The target was the bacterial ribonuclease VapC.

Target sequence: MGSLTLPTGGPVYLDANGFIYSVERIEPYASLLQPLWQAAQNRELEIISSELVILETLVKPLREKDETLVSIFRALLFEAREVRLIPTTTAIWETAAHLRATLGLKTPDAVHVATAIAVRSTTFITNDPHFRRASELSVIVLKELLEDESQ

Starting binder: KFSLKRAEKYAKDIIKEVDSGDPYGSIEFDLKILRIYLKALKDDPDAPEARELLEEAIEKLEKAKEKLEEEEEKRR

Folding the sequences together gives this model.
Amino acid sequence: MGSLTLPTGGPVYLDANGFIYSVERIEPYASLLQPLWQAAQNRELEIISSELVILETLVKPLREKDETLVSIFRALLFEAREVRLIPTTTAIWETAAHLRATLGLKTPDAVHVATAIAVRSTTFITNDPHFRRASELSVIVLKELLEDESQ
Amino acid sequence: KFSLKRAEKYAKDIIKEVDSGDPYGSIEFDLKILRIYLKALKDDPDAPEARELLEEAIEKLEKAKEKLEEEEEKRR
Repeated sequence: MGSLTLPTGGPVYLDANGFIYSVERIEPYASLLQPLWQAAQNRELEIISSELVILETLVKPLREKDETLVSIFRALLFEAREVRLIPTTTAIWETAAHLRATLGLKTPDAVHVATAIAVRSTTFITNDPHFRRASELSVIVLKELLEDESQ
Repeated sequence: KFSLKRAEKYAKDIIKEVDSGDPYGSIEFDLKILRIYLKALKDDPDAPEARELLEEAIEKLEKAKEKLEEEEEKRR
């Protein structure tokens, strides 16, 4: 199994699926992400994301009336010291519009990229390779870590 | 209901991981989640086995955390 290569200090951006994989223990991605959580817990780095992940993580448990899972996501997103969510400001929306126009990213993805740029987080962990269209980011695609192990 | 099955699976996975001698990297992350599950089930008369599994998983992780902290202290 390949492993995450994490930056020494500085923020690491995580998209909504990263939170979902970890909370719901969806393998193999939950295991791949454990070093990220350990490093953040040890104050070696900070996990940053957009407030958009509130919407993205809560829709399914709310639809299923899974109140405990809603509580878990809320505790992680609002109360954990390891995680900081960035508000989607007007400037972030304008950057997202430019990214959508120039890179063809869907709106949620464009907001994530714009947010990462705004806080100068160059390390971006996702399972969607389309984020590599944003050349400013050092994108780590989780499923590709598994492919390296086949050699 | 869905929470009960998830809680049991989460606790069993933790117990298996600790018992295999391979505690993964984020003990505090898992403790947060296990404690939320335990609080959600504290008064549920239909979930005694789930509560026992959660309590066992929490206890094993707390002991693993203490052992790691002792090992760090001895390295000084």

All structures here were modeled, and each verdict on binding is a prediction drawn from the modeled interface, not a measurement.

The first mutant combined S26H and I27V. Binder loop residue S26 had rested on target W37 and hydrogen-bonded to Q41, which I27 only grazed. Predicted binding was essentially unchanged, so the starting design remained the template. H26 lay against target Q34 and W37, while the V27 backbone bonded to Q41, perhaps replacing the lost bond.

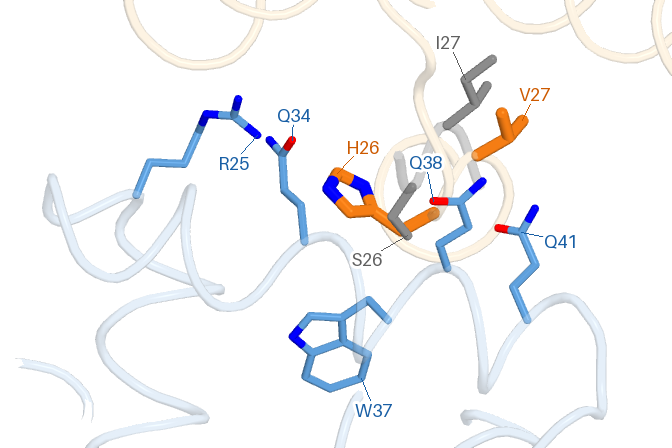
S26H and I27V near target Q34, W37 and Q41, with old side chains gray, new ones orange and target residues blue. These views use one predicted model apiece and draw its polar contacts as dashes; some don't hold up in repeat predictions, and the text doesn't count them.

S26D altered the same loop serine, alongside I36V in helix 2, where the isoleucine had contacted target S71 and I72. This mutant was predicted to bind more weakly. It had no reliable pose, leaving the cause open, though a shorter valine might reach that patch less well.

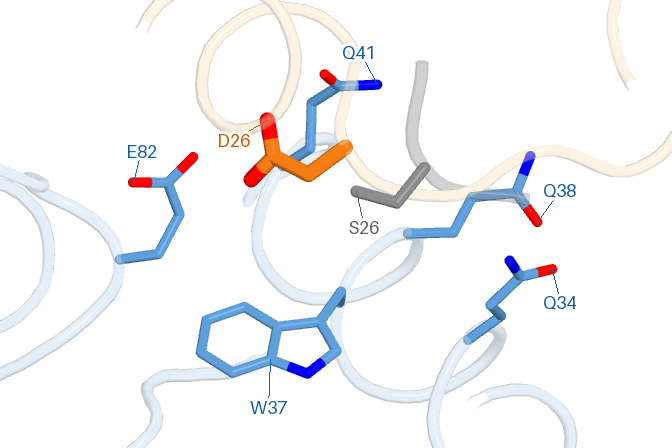
S26D near target W37, Q41 and E82.

I27N and Y37H replaced the isoleucine near target Q41 and a helix 2 tyrosine lying against target T68 and I72. The pair came out behind in the prediction. Its placement was uncertain, but both substitutions reduced nonpolar surface, a possible cost.

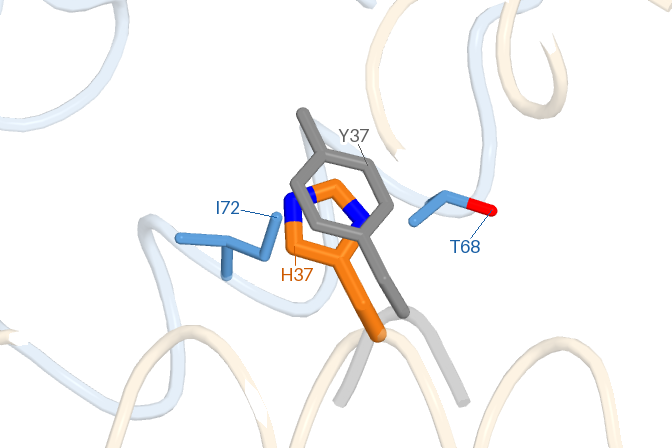
Y37H beside target T68 and I72.

Next came S3T and D30Q. In helix 1, S3 had hydrogen-bonded to target D66; in helix 2, D30 had formed a salt bridge with target R25. The mutant outperformed the template in silico and replaced it. T3 packed against target T68, while Q30 only brushed R25 and Q34. Threonine's extra methyl group may have helped, though neither substitution was tested alone.

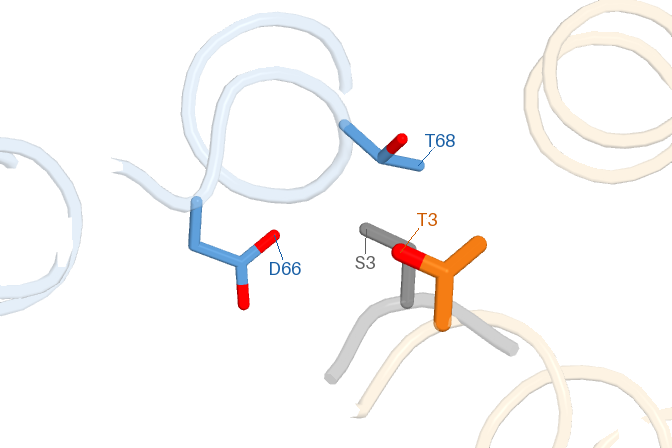
S3T near target D66 and T68.

E17R reversed a helix 1 charge that had paired with target R25, and I33F enlarged a helix 2 residue touching target I72. Binding was predicted to be far weaker. R17 bonded to target E27 and S31 but sat close to the similarly charged R25. F33 spread across target V23, I72 and L76, while binder F29 lost V23. Repulsion, crowding or both may have outweighed the added contacts.

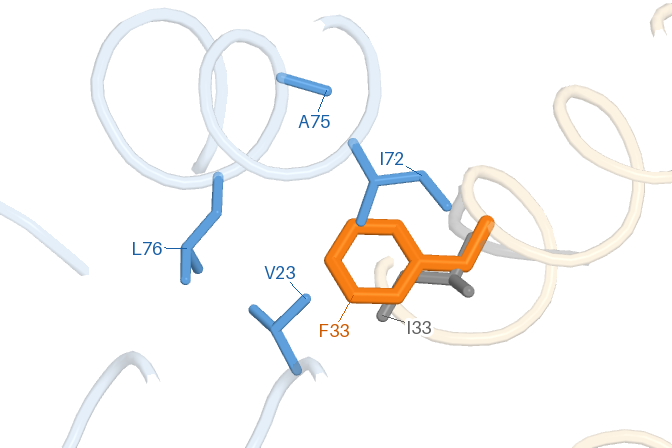
I33F among target V23, I72, A75 and L76.

I14R and Y24G changed a helix 1 residue resting on target R25 and a loop tyrosine skimming target Q34. The mutant fell far behind in the prediction, with no dependable pose. Another positive charge near R25 could have been responsible, as could a loop loosened by glycine.

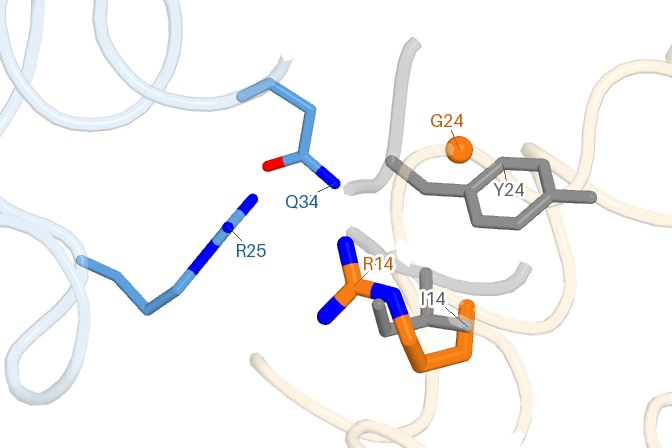
I14R and Y24G near target R25 and Q34.

I27L was then paired with F29K in helix 2. I27 had met target Q41 through packing and a backbone bond, and F29 had covered target V23, W37 and L76. The prediction barely moved, and the template stayed. L27 kept both Q41 interactions, and K29 retained W37 and L76, presumably using the nonpolar stem of its side chain.

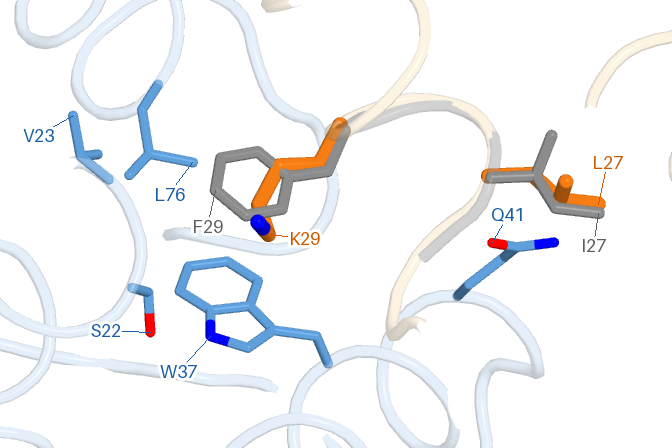
F29K and I27L near target V23, W37, Q41 and L76.

F29I and I33L revisited that phenylalanine and the isoleucine on target I72. This mutant performed on par with the template in silico and was set aside. I29 touched target W37, L76, A80 and E82, L33 kept I72, and binder R6 gained target L69. Position 29 apparently did not need a ring.

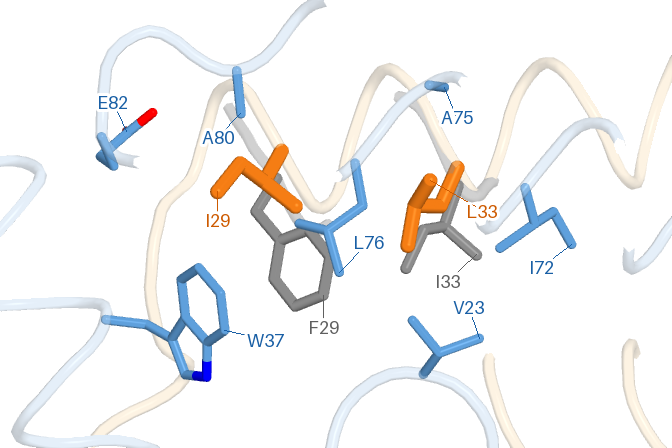
F29I and I33L near target W37, I72, L76 and A80.

D13L removed a helix 1 aspartate that had packed and formed a salt bridge with target R25, while E72R changed a helix 3 residue with no lasting target contact. Predicted to bind more tightly, the mutant became the template. L13 still lay against R25, and R72 hydrogen-bonded to target N42. Binder Y24 also gained R25 and F2 gained D66, although F29 lost W37. Covering the arginine's hydrocarbon stem may have compensated for the salt bridge, but the new helix 3 bond could also explain the gain.

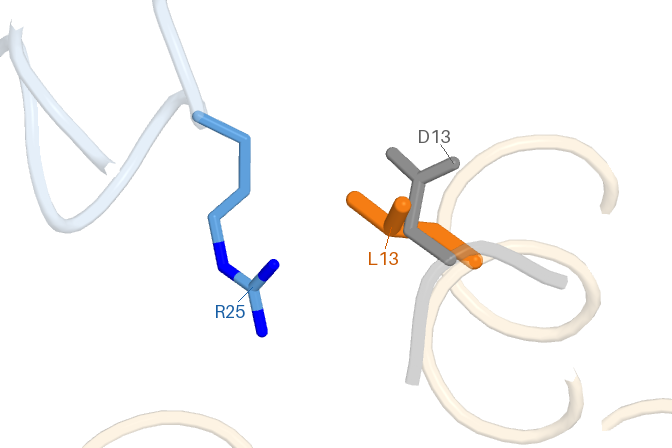
D13L beside target R25.

R6A removed the helix 1 arginine paired with target D66, and Y37H again replaced the tyrosine on target T68 and I72. The mutant underperformed badly in silico and could not be placed reliably. Both mutants containing H37 had now lost ground, casting suspicion on it, although the missing salt bridge may have contributed here.

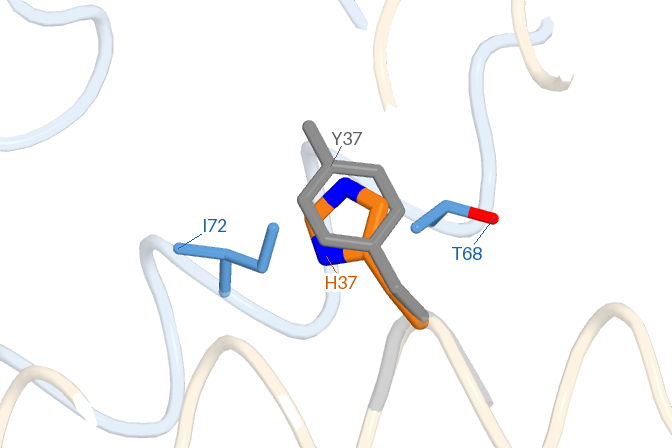
Y37H, laid onto the template's pose, beside target T68 and I72.

F29W and Q30E altered helix 2 neighbors: F29 had contacted target V23, A75 and L76, and Q30 had by now hydrogen-bonded to R25. The mutant came out level in the prediction and was not kept. W29 touched target S22 and L76, E30 formed a salt bridge with R25, and the binder loop added bonds to Q34 and Q38. Why these brought no gain was unclear.

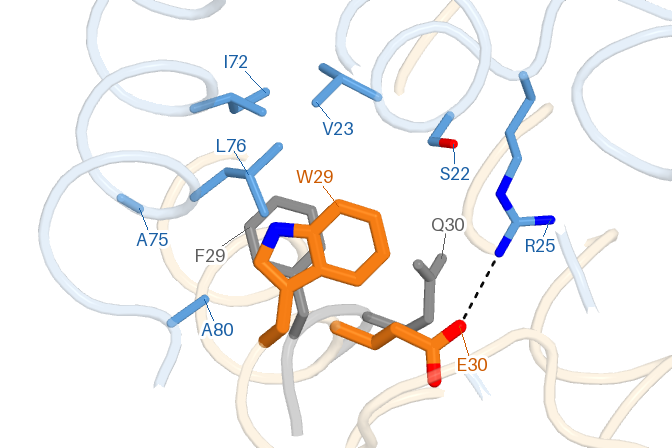
F29W and Q30E near target S22, R25 and L76.

D22E, K32R and I36M came together. Loop residue D22 had grazed target Q34, K32 in helix 2 had paired with E79, and I36 had rested on S71 and I72. The mutant was predicted to bind much more weakly. E22 made no stable contact, R32 lost the salt bridge, and M36 added target A75. Binder Y24 left target A30, F2 left D66, and E17 approached the similarly charged target E27. The longer side chains may have shifted the fit.

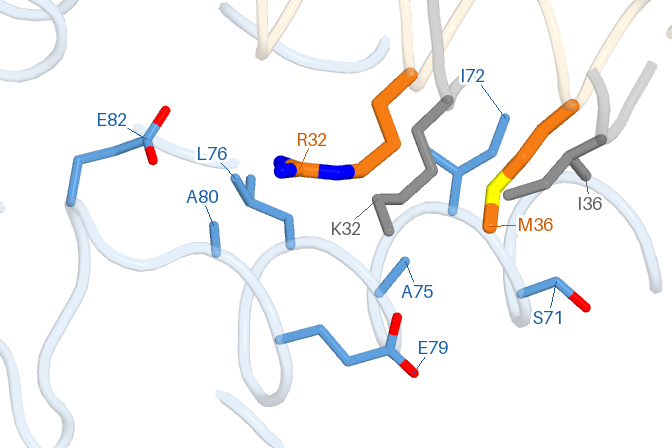
I36M and K32R near target S71, I72, A75 and E79.

L13W enlarged the leucine on target R25. With it, Y24Q replaced a tyrosine now nestled among target R25, A30, Q34 and W37 and bonded to the A30 backbone. The prediction put this mutant well behind. W13 touched R25 and Q34, but Q24 made only a backbone bond to target Q41, and binder E17 lost its salt bridge to R25. Losing the ring or adding bulk at position 13 probably disturbed this region.

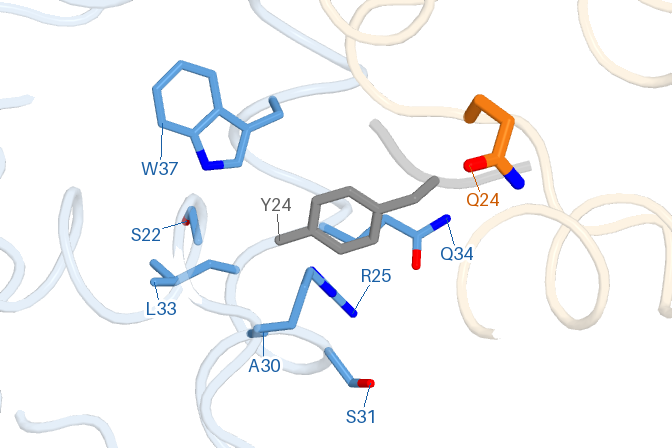
Y24Q near target R25, A30, Q34 and W37.

F29L changed the ring on target V23, A75 and L76, while L68Y replaced a helix 3 leucine just reaching target Q41. The mutant came out ahead in the prediction and was carried forward. L29 contacted target L76 and A80, and Y68 lay against Q41 while hydrogen-bonding to N42. The binder's S26 backbone also bonded to Q41. Given the tolerance at position 29, the tyrosine seemed the likelier contributor, though it was not isolated.

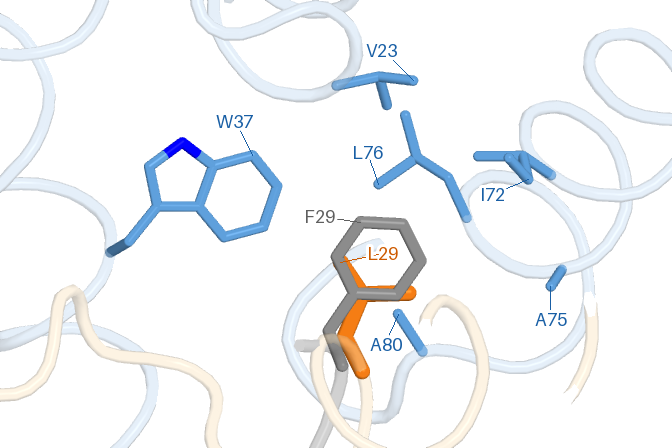
F29L near target V23, L76 and A80.

L13F and E17G changed two partners of target R25, one nonpolar and one acidic, and L29Y replaced the leucine on target L76 and A80. In silico, the mutant underperformed by a wide margin. F13 kept R25 and Y29 kept L76, but G17 had no persistent contact, and binder Y24 lost R25 and A30. Glycine removed the salt bridge and may also have destabilized helix 1.

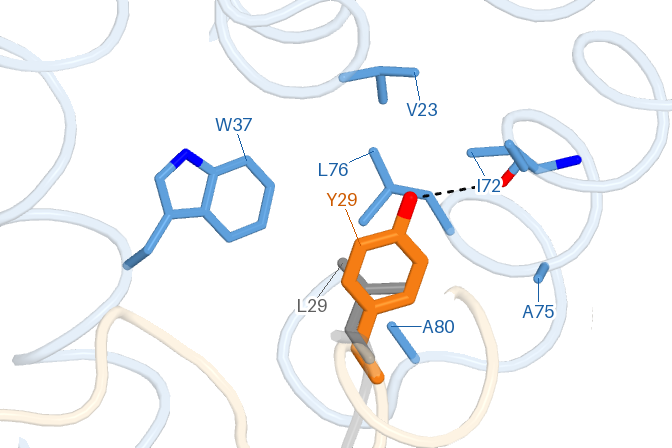
L29Y near target L76 and A80.

Q30E returned with Y68R. Q30 had hydrogen-bonded to target R25, and Y68 had engaged target Q41 and N42. Predicted binding stayed about the same, as did the template. E30 formed a salt bridge with R25 and R68 kept Q41, but the N42 bond and the S26 backbone bond disappeared. Gains and losses may have canceled.

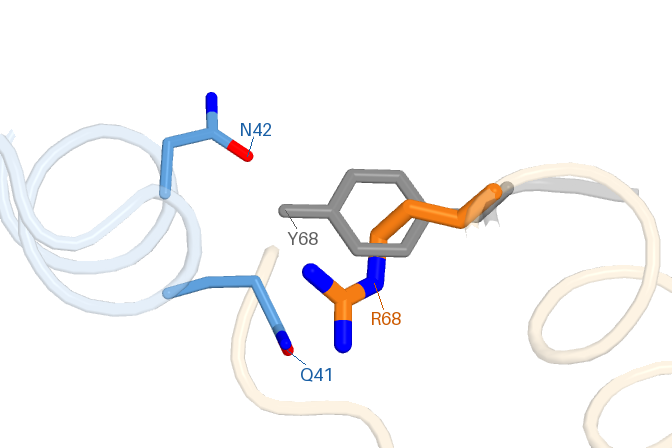
Y68R beside target Q41 and N42.

K9R, S26G and I27L were combined. K9 in helix 1 had only skimmed target R25, S26 had bonded to target E82, and both S26 and I27 had made backbone bonds to Q41. The mutant was predicted to bind more tightly and became the template. R9 hydrogen-bonded to the backbone of target E24 and R25, plausibly helped by arginine's reach and multiple donors. G26 and L27 preserved the Q41 bonds, binder D22 added a backbone bond to Q34, and L29 gained W37. The credit could not be divided among the substitutions.

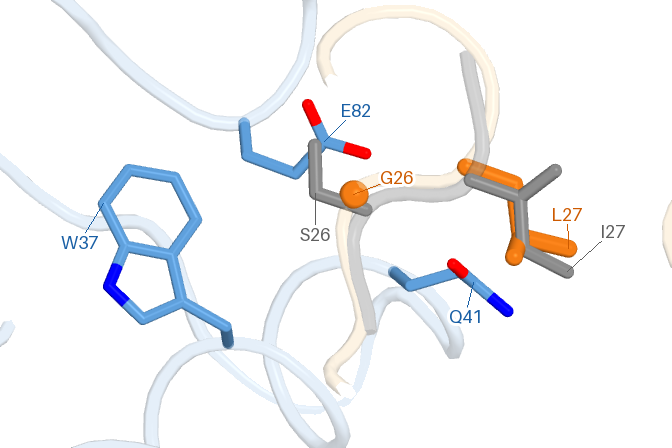
S26G and I27L near target W37, Q41 and E82.

This design was the best overall, far ahead of the start in the prediction and with a confidently modeled interface. It carried S3T, K9R, D13L, S26G, I27L, F29L, D30Q, L68Y and E72R.

Final binder: KFTLKRAERYAKLIIKEVDSGDPYGGLELQLKILRIYLKALKDDPDAPEARELLEEAIEKLEKAKEKYEEEREKRR

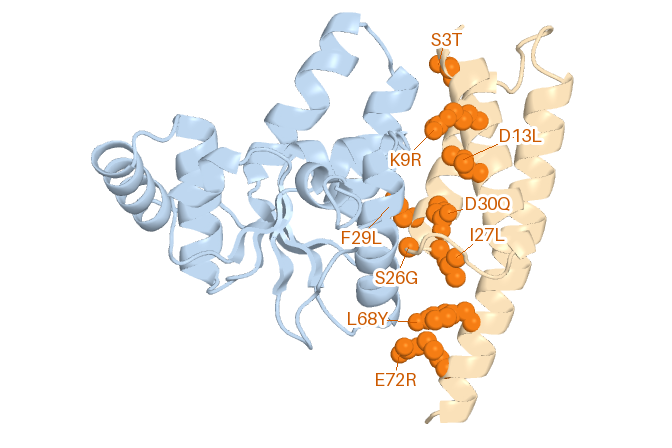
The final complex, with the target pale blue, the binder pale orange and side chains differing from the start as orange spheres.

The predictions favored surrounding target R25 with packing from binder Y10, L13 and Y24, an acid at position 17, and hydrogen bonds from R9 and Q30. Along helix 2, they favored aliphatic residues at 33 and 36 and tyrosine at 37 against target T68, S71 and I72, while position 29 accepted varied side chains over L76. Binder R6 and K32 paired with target D66 and E79. Backbone bonds from the loop and position 27 held target Q34, Q38 and Q41, and a long, partly polar residue at 68 suited Q41.

The features to avoid, all inferred from combined substitutions, were positive charge at binder 14 or 17, loss of the acid at 17, replacement of either Y24 or Y37, and bulky rings at 13 or 33. Extra contacts alone did not ensure tighter predicted binding.